Side-chain substitutions in a nanobody against a HicB family antitoxin

The target was a type II toxin-antitoxin system HicB family antitoxin from Chloroflexota, possibly a single domain of it.

Target sequence: MTRYRLPIEIQFLEEGYYLATSPALPGFLVQAETVEEVLRLAPGVAQRLIEAMREKGVPLPQALQSIEPPFHAELLVPV

Starting nanobody, numbered sequentially along the chain: QVQLAESGGGLVQAGGSLRLSCAASGRTSDIGIMGWFRQAPGKERDFVAGIILLIDSTYYADSVKGRFTITRDNYKNTLYLQMDSLKPEDTAVYYCKGIYWDSSSNRPGYVWGQGTLVTVSS

A model of the two together, with the target as the first chain:
């Protein structure tokens, strides 16, 4: 299984909802009520977008880096 | 350019049903998210329901779950909101919102419809 590093930006919209985009994956869009729900939905949306690009023969963006262990991750920790 | 146009609002008795439509036109292939919001008099605009089009994942505000359903017509670029078991507190102007990827600016773009009034009488 190939894994990709997907950096995301999550913005708070004036309507009270969050929107995620990615500098590494143009067209990646996720909206939800909470940051937690955005993070839950993000992998599936990215996977479907990558699959759609492959099906159409569109090369993946160069900024989307495949990764191998060890993995590095960051968490958002509410206090 | 993306434009949204709502229709289907009106006056309905409590317990009744309505279906709202949101027709998208222009560069619709770049739309990734569509949704419904509503604004009651004197209130802020509240989320109602949305869909992430790529995965057909729908999500709803707690106040409408089980009563409202998003569907869409893939060929007409139209989003629907089926509203069942309507209550007086559902009275609001309903807005359709689209979020698209603007490749020229490399950032998300936002578009709103003009709104359609739904009045639910007791």
């Amino acid at each position: 299984m190939t894994r990709y590093r997907l950096p995301i930006e999550i913005q708070f919209l004036e309507e009270g909802y969050y929107l995620a985009t990615s500098p590494a994956l143009p067209g990646f869009l996720v909206q939800a009520e909470t940051v937690e729900e955005v993070l839950r939905l993000a992998p599936g949306v990215a996977q479907r977008l990558i699959e759609a690009m492959r099906e159409k023969g569109v090369p993946l963006p160069q900024a989307l880096q495949s990764i191998e262990p060890p993995f590095h991750a960051e968490l958002l920790v509410p206090v | 350019q993306v434009q949204l146009a709502e229709s289907g609002g009106g006056l309905v008795q409590a317990g009744g049903s309505l279906r709202l439509s949101c027709a998208a036109s222009g560069r619709t292939s770049d739309i990734g998210i569509m949704g419904w919001f509503r604004q009651a008099p004197g209130k802020e605009r509240d989320f109602v329901a949305g869909i992430i089009l790529l995965i057909d994942s729908t999500y709803y505000a707690d106040s409408v779950k089980g009563r409202f359903t998003i569907t869409r017509d893939n060929y007409k670029n139209t989003l629907y909101l089926q509203m069942d078991s309507l209550k007086p507190e559902d009275t609001a102007v309903y807005y359709c919102k689209g979020i698209y990827w603007d490749s020229s600016s490399n950032r998300p773009g936002y578009v709103w419809g003009q709104g359609t009034l739904v009045t639910v009488s007791s």

All structures and effects were computed, not measured by experiment.

The first mutant combined p.Ile52Pro in CDR2 with p.Pro108Gly in CDR3. Ile52 had rested against target Val45, and Pro108 against target Leu19 and Thr21. Incorporating these edits was predicted to reduce affinity sharply relative to the starting design, the initial incumbent. No reliable binding arrangement emerged. Proline may have distorted CDR2, or glycine loosened CDR3.

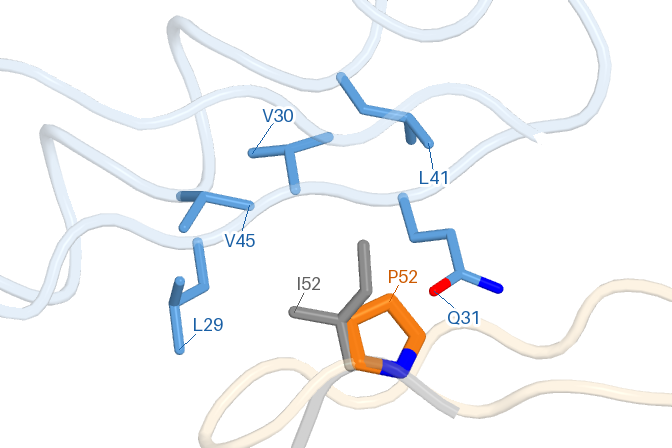
The edit p.Ile52Pro, overlaid on the earlier pose near target Val30 and Val45, with the old side chain gray, the new one orange and target residues blue. Only one of the repeated predictions is pictured each time, with dashes for its possible hydrogen bonds; the discussion ignores those that don't recur across predictions.

Next came p.Ile52Trp and p.Leu54Asn, at CDR2 residues that had touched Val45 and Leu49 of the target helix, respectively. The pair was expected to weaken binding greatly. The complex could not be modelled with confidence. Tryptophan was perhaps too bulky, and polar asparagine a poor partner for leucine.

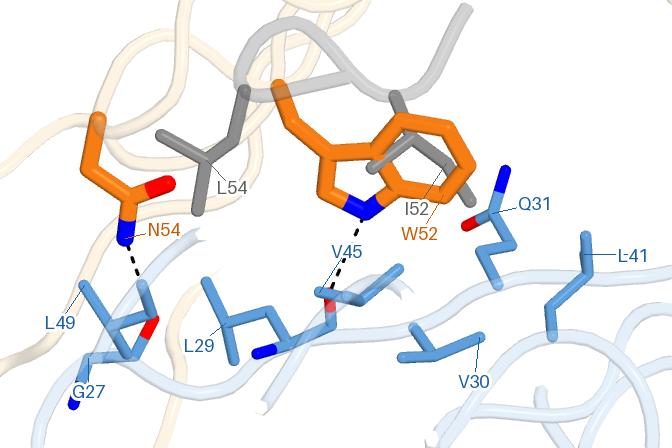
The edits p.Ile52Trp and p.Leu54Asn with target Val30, Val45 and Leu49.

The edits p.Ile33Met and p.Ile52Tyr were examined together. Ile33, in CDR1, had lain across target Leu29, Val30 and Gln31, while Ile52 met target Val45. The prediction was much reduced binding. Placement was again uncertain, possibly because these sites needed compact, branched side chains.

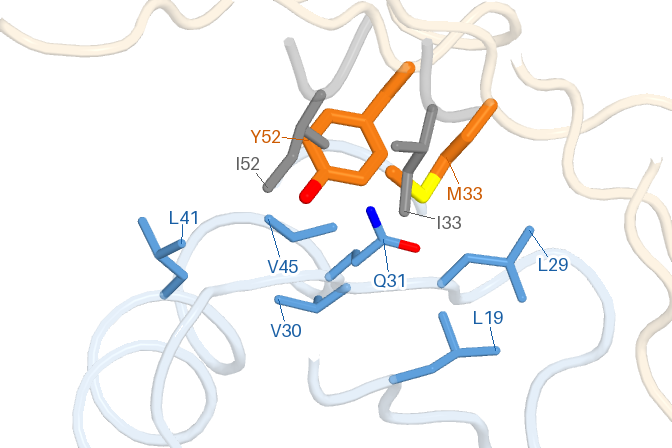
The edits p.Ile33Met and p.Ile52Tyr with target Leu29, Val30, Gln31 and Val45.

The edits p.Ile33Val and p.Ile99Val shortened the contact with target Leu29 to Gln31 and a CDR3 residue that had packed against target Leu19 and Leu29. This mutant's affinity was estimated to be far lower than the incumbent's. It yielded no dependable pose. Trimming both residues may have left target Leu29 poorly covered.

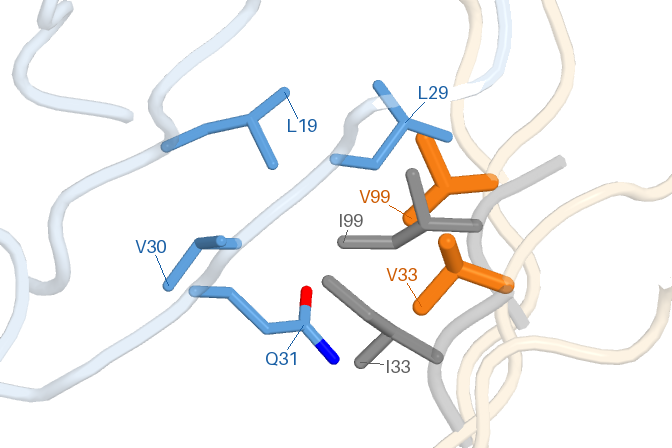
The edits p.Ile33Val and p.Ile99Val with target Leu19, Leu29 and Val30.

Another mutant paired p.Ile52Leu, at the contact with target Val45, with p.Gly109Tyr, at a CDR3 position lacking any stable contact. Here the edits lowered predicted binding. Leu52 met target Val30 and Leu41 instead, and Tyr109 found no lasting partner. Leucine's different branching may have fitted less well, or CDR3 may have needed glycine's flexibility.

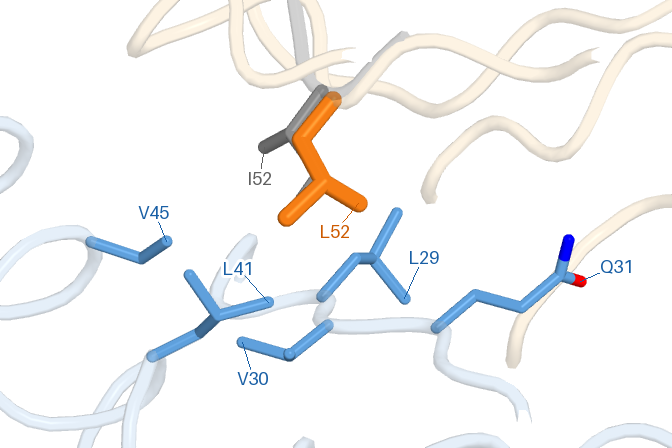
The edit p.Ile52Leu with target Val30, Leu41 and Val45.

The edits p.Ile55Val and p.Ile99Thr were then assessed. Ile55, in CDR2, had leaned on target Val45 and Arg48, and Ile99 on target Leu19 and Leu29. The binder was predicted to outperform the incumbent, and replaced it. Val55 kept the same partners, while Thr99 retained only Leu29. Binder Phe37 gained target Tyr17, and binder Tyr59 packed and hydrogen-bonded with target Gln31. Smaller side chains that preserved β-branching may have let the binder settle more closely.

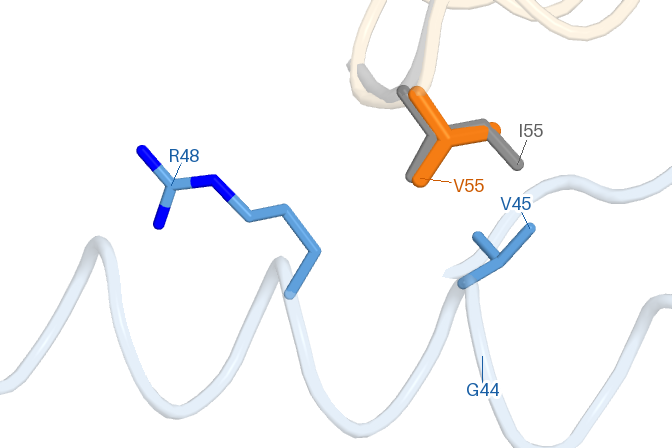
The edit p.Ile55Val with target Gly44, Val45 and Arg48.

On this background came p.Gly32Ile in CDR1 and p.Tyr110Phe in CDR3. Gly32 had grazed target Leu29, and Tyr110 had covered target Leu13 and Leu19. Incorporating them was predicted to reduce affinity severely. Ile32 reached target Gly27 and Leu29, but Phe110 lost Leu13. Binder Trp101 took over from Thr99 on target Leu29. Despite new hydrogen bonds to target Gln31 and Glu33, added bulk or the missing hydroxyl may have unsettled CDR3 packing.

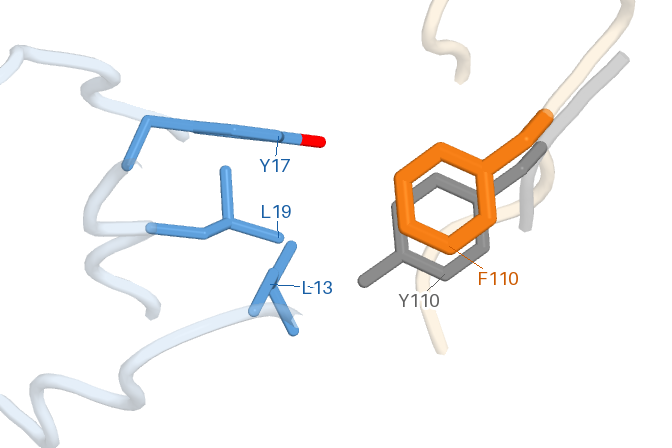
The edit p.Tyr110Phe with target Leu13, Tyr17 and Leu19.

The following mutant carried p.Ile52Thr and p.Val55Ile. In the incumbent, Ile52 now sat against target Val30, and Val55 against target Val45 and Arg48. The edits were expected to weaken binding. Ile55 preserved its position's contacts, whereas Thr52 only brushed target Leu29, Gln31 and Val45. Lost hydrophobic packing at position 52 was the likelier cause.

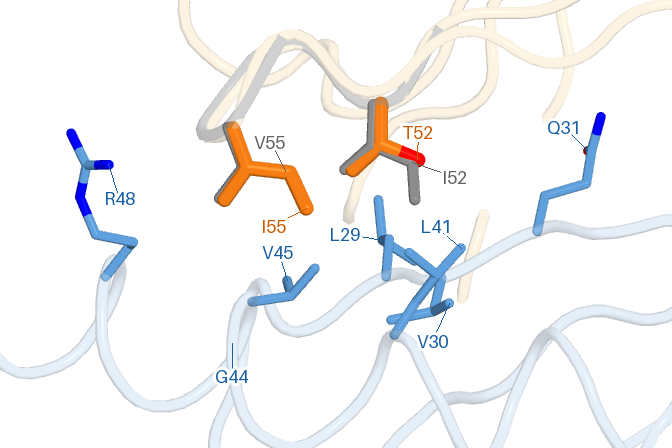
The edits p.Val55Ile and p.Ile52Thr with target Val30, Val45 and Arg48.

The edits p.Ser57Met and p.Tyr110Gln altered a CDR2 serine that scarcely reached target Leu41 and the tyrosine over target Leu13 and Leu19. The prediction was reduced binding. Met57 packed against Leu41, but Gln110 made only glancing contact with target Leu13 and Glu15. Losing the aromatic cover of the strand leucines probably outweighed any gain on the helix.

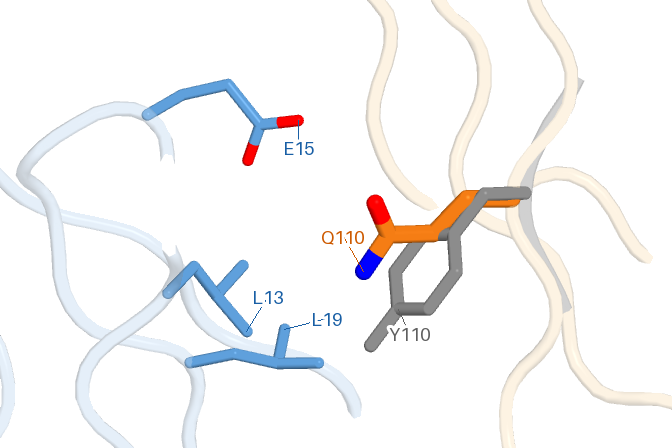
The edit p.Tyr110Gln with target Leu13, Glu15 and Leu19.

Next, p.Ile52Met accompanied p.Tyr100Phe in CDR3. Ile52 had contacted target Val30, and Tyr100 had skimmed target Leu29. The mutant's affinity was estimated to be lower than the incumbent's. Met52 touched both Val30 and target Leu41, and Phe100 remained peripheral. The contacts did not explain the loss, though immobilizing a flexible methionine can be costly.

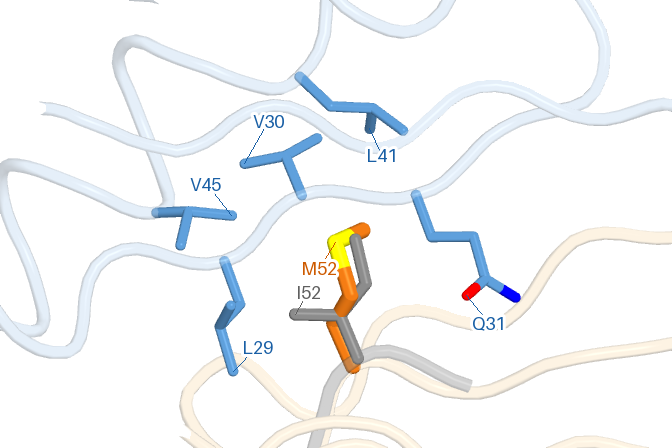
The edit p.Ile52Met with target Val30 and Leu41.

The edits p.Ile33Leu and p.Thr99Ile both affected residues on target Leu29, with Ile33 also spanning target Val30 and Gln31. Here predicted binding fell steeply. Ile99 regained target Leu19, but Leu33 held only Leu29. Binder Ile52 left Val30, and hydrogen bonds from binder Tyr59 to Gln31 and binder Lys97 to target Tyr17 disappeared. Altered shapes around Leu29 seemed to have disturbed the wider interface.

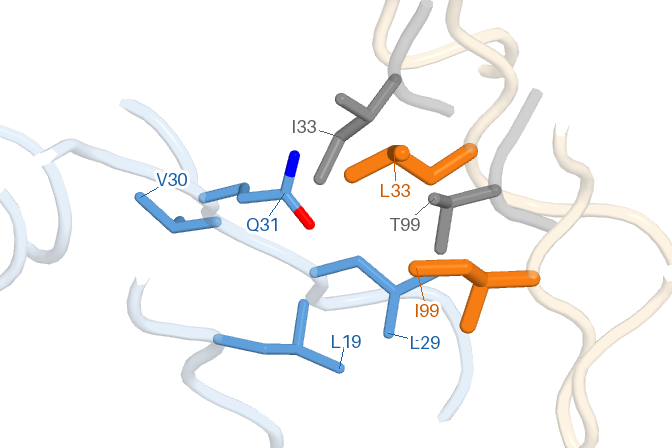
The edits p.Ile33Leu and p.Thr99Ile with target Leu19, Leu29, Val30 and Gln31.

The edits p.Ser57Leu and p.Thr99Tyr enlarged residues that had lightly touched target Leu41 and packed against target Leu29, respectively. The binder was predicted to underperform the incumbent by a wide margin. It adopted a different pose, with Leu57 on target Arg48 and Leu49, and Tyr99 against Leu29 and hydrogen-bonded to target Gln31. The original arrangement may have lacked room for tyrosine.

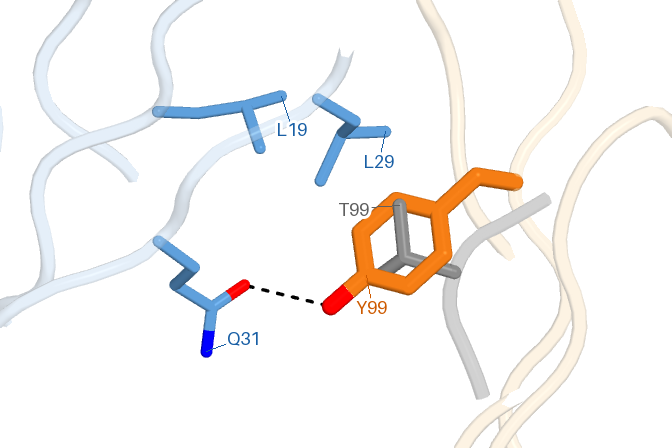
The edit p.Thr99Tyr with target Leu19, Leu29 and Gln31.

A further mutant joined p.Val55Ile, at the contact with target Val45 and Arg48, to p.Ser57His, at the faint contact with target Leu41. Incorporating them was predicted to boost affinity, and this mutant became the incumbent. Ile55, the starting residue restored, kept the same partners, while His57 packed against Leu41. The ring plausibly filled space that serine had left empty, although its contribution was not isolated.

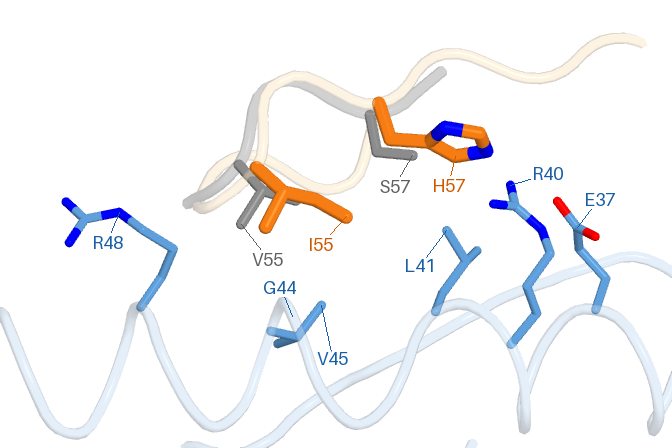
The edits p.Val55Ile and p.Ser57His with target Leu41, Val45 and Arg48.

The edits p.Ile52Leu and p.His57Ser then replaced residues resting on target Val30 and Leu41, respectively. They were expected to weaken binding. Leu52 spread over target Val30, Gln31 and Leu41, while Ser57 all but lost Leu41. The decline was consistent both with a useful histidine and with the earlier result for leucine at position 52.

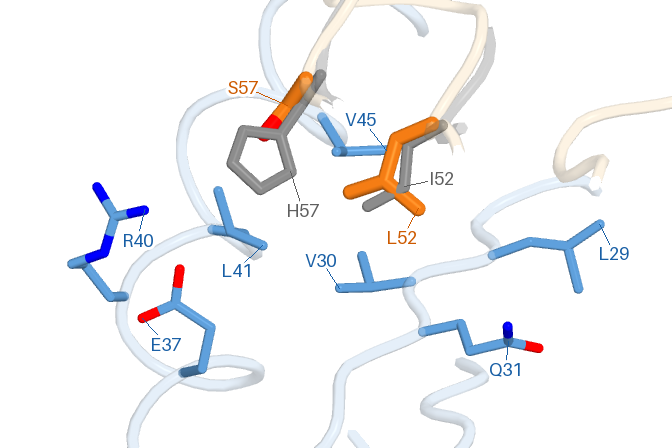
The edits p.Ile52Leu and p.His57Ser with target Val30, Gln31 and Leu41.

The pair p.Ile55Met and p.His57Asp also faced the target helix, where Ile55 had met Val45 and Arg48, and His57 had met Leu41. The prediction was greatly reduced binding. Those contacts persisted and Met55 added target Gly44, but binder Phe47 lost target Tyr17. A charged aspartate beside leucine, near target Glu37, may have been unfavorable, as may the loss of branching at position 55.

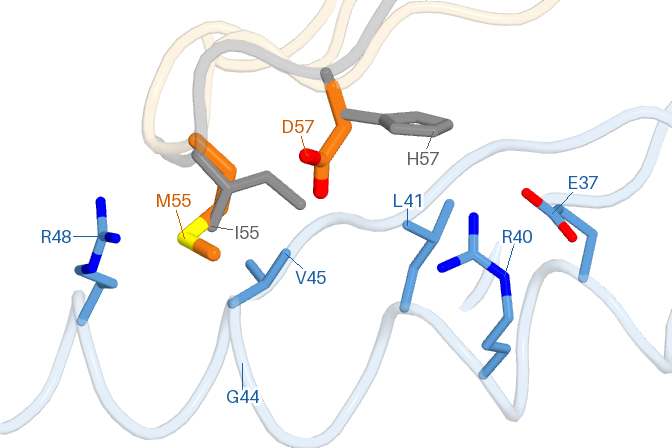
The edits p.Ile55Met and p.His57Asp with target Glu37, Leu41, Gly44, Val45 and Arg48.

The next mutant carried p.Tyr59Gly in CDR2 and p.Tyr100Leu. Tyr59 had packed and hydrogen-bonded with target Gln31, whereas Tyr100 had hardly touched target Leu29. Its affinity was estimated to be higher than the incumbent's, and both edits were carried forward. Gly59 made no stable contact and Leu100 stayed marginal. In the binder framework, however, Arg45 now packed against target Glu15, and Phe47 formed a main-chain hydrogen bond with the Glu15 backbone. Removing a large ring may have let the framework approach this loop.

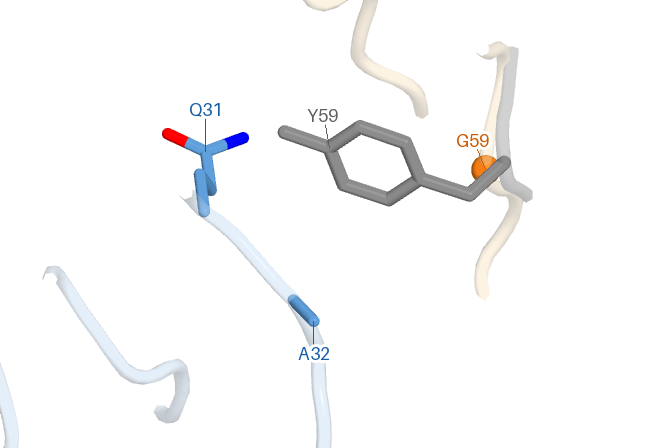
The edit p.Tyr59Gly with target Gln31 and Ala32.

The edits p.Leu54Phe and p.Ile55Tyr placed rings where Leu54 had touched target Leu49, and Ile55 target Val45 and Arg48. Here predicted binding dropped heavily. Tyr55 kept those partners and added target Gly44, but Phe54 left Leu49 and merely grazed Arg48. The helix surface apparently accommodated aliphatic side chains better than this aromatic pair.

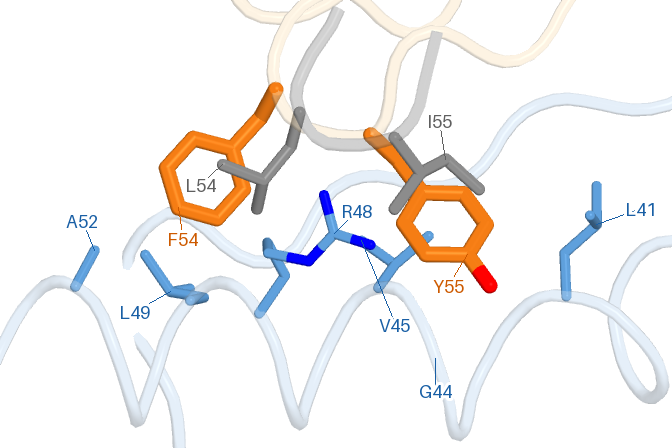
The edits p.Ile55Tyr and p.Leu54Phe with target Val45, Arg48 and Leu49.

The edits p.Ile52Tyr and p.His57Glu were assessed at the contacts with target Val30 and Leu41, respectively. The binder was predicted to fall far short of the incumbent. No trustworthy pose was obtained, as with the earlier aromatic residues at position 52. Crowding there was plausible, and glutamate may have shared aspartate's drawbacks at position 57.

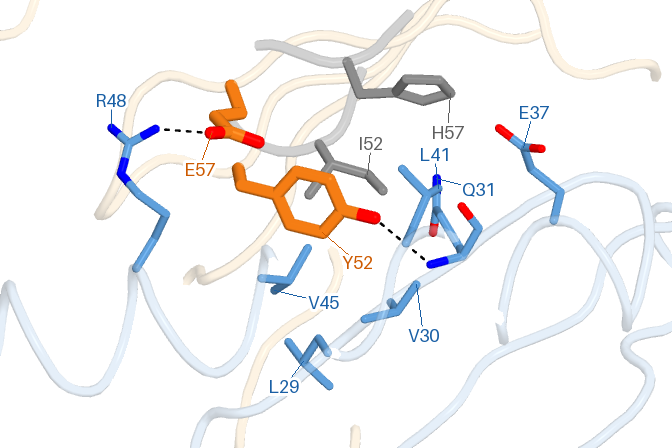
The edits p.Ile52Tyr and p.His57Glu with target Val30, Glu37 and Leu41.

The edits p.Ile55Leu and p.Pro108Lys changed residues lying on target Val45 and Arg48, and on target Leu19 and Thr21, respectively. Incorporating them was predicted to reduce affinity drastically. The binder could not be placed confidently. Lysine may have cost CDR3 its rigidity and put charge against a largely nonpolar patch, while leucine removed β-branching at position 55.

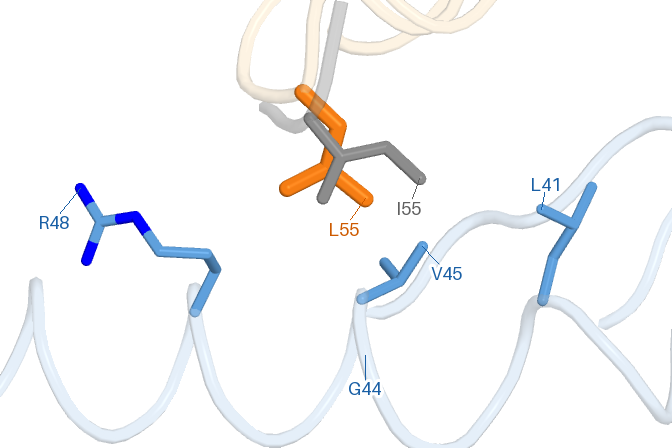
The edit p.Ile55Leu, overlaid on the earlier pose, with target Val45 and Arg48.

The best design overall carried p.Ser57His, p.Tyr59Gly, p.Ile99Thr and p.Tyr100Leu. Its interface was modelled confidently, and it was predicted to bind far better than the starting nanobody.

Final sequence: QVQLAESGGGLVQAGGSLRLSCAASGRTSDIGIMGWFRQAPGKERDFVAGIILLIDHTGYADSVKGRFTITRDNYKNTLYLQMDSLKPEDTAVYYCKGTLWDSSSNRPGYVWGQGTLVTVSS

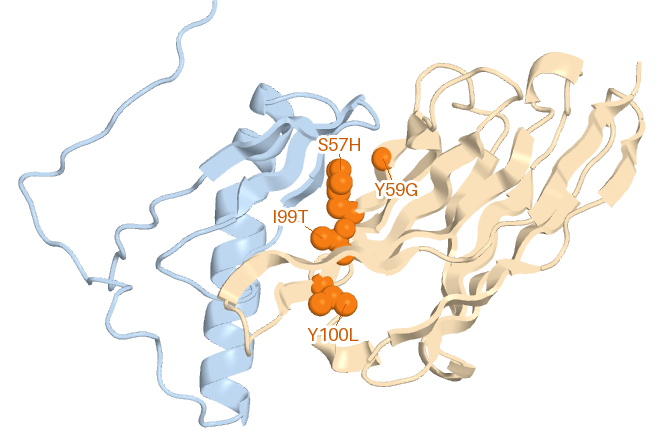
The final complex, with the target pale blue, the binder pale orange and side chains differing from the start as orange spheres.

Because edits always came in pairs, individual preferences remained inferences. On the target helix, the predictions favored Leu54 against Leu49, a β-branched isoleucine or valine at binder position 55 against Val45 and Arg48, and His57 against Leu41. They favored isoleucine at binder position 33, across target Leu29 to Gln31, and at position 52, against target Val30; every mutant replacing either fared worse.

In CDR3, the predictions favored small Thr99 on target Leu19 and Leu29, rigid Pro108 on target Leu19 and Thr21, and Tyr110 over target Leu13 and Leu19. Trp101, which was never varied, covered target Thr21, Pro26 and Gly27. Target Glu15 formed a salt bridge with binder Lys97, which also hydrogen-bonded to target Tyr17, and was surrounded by framework Phe37, Arg45, Phe47 and Trp112. Gly59 with Leu100 accompanied that closer framework contact.

The predictions disfavored aromatic bulk at binder positions 52, 54, 55 and 99, acidic residues at 57, and replacement of Pro108 or Tyr110. Overall, they favored compact, closely fitting side chains over larger ones that merely reached more of the target.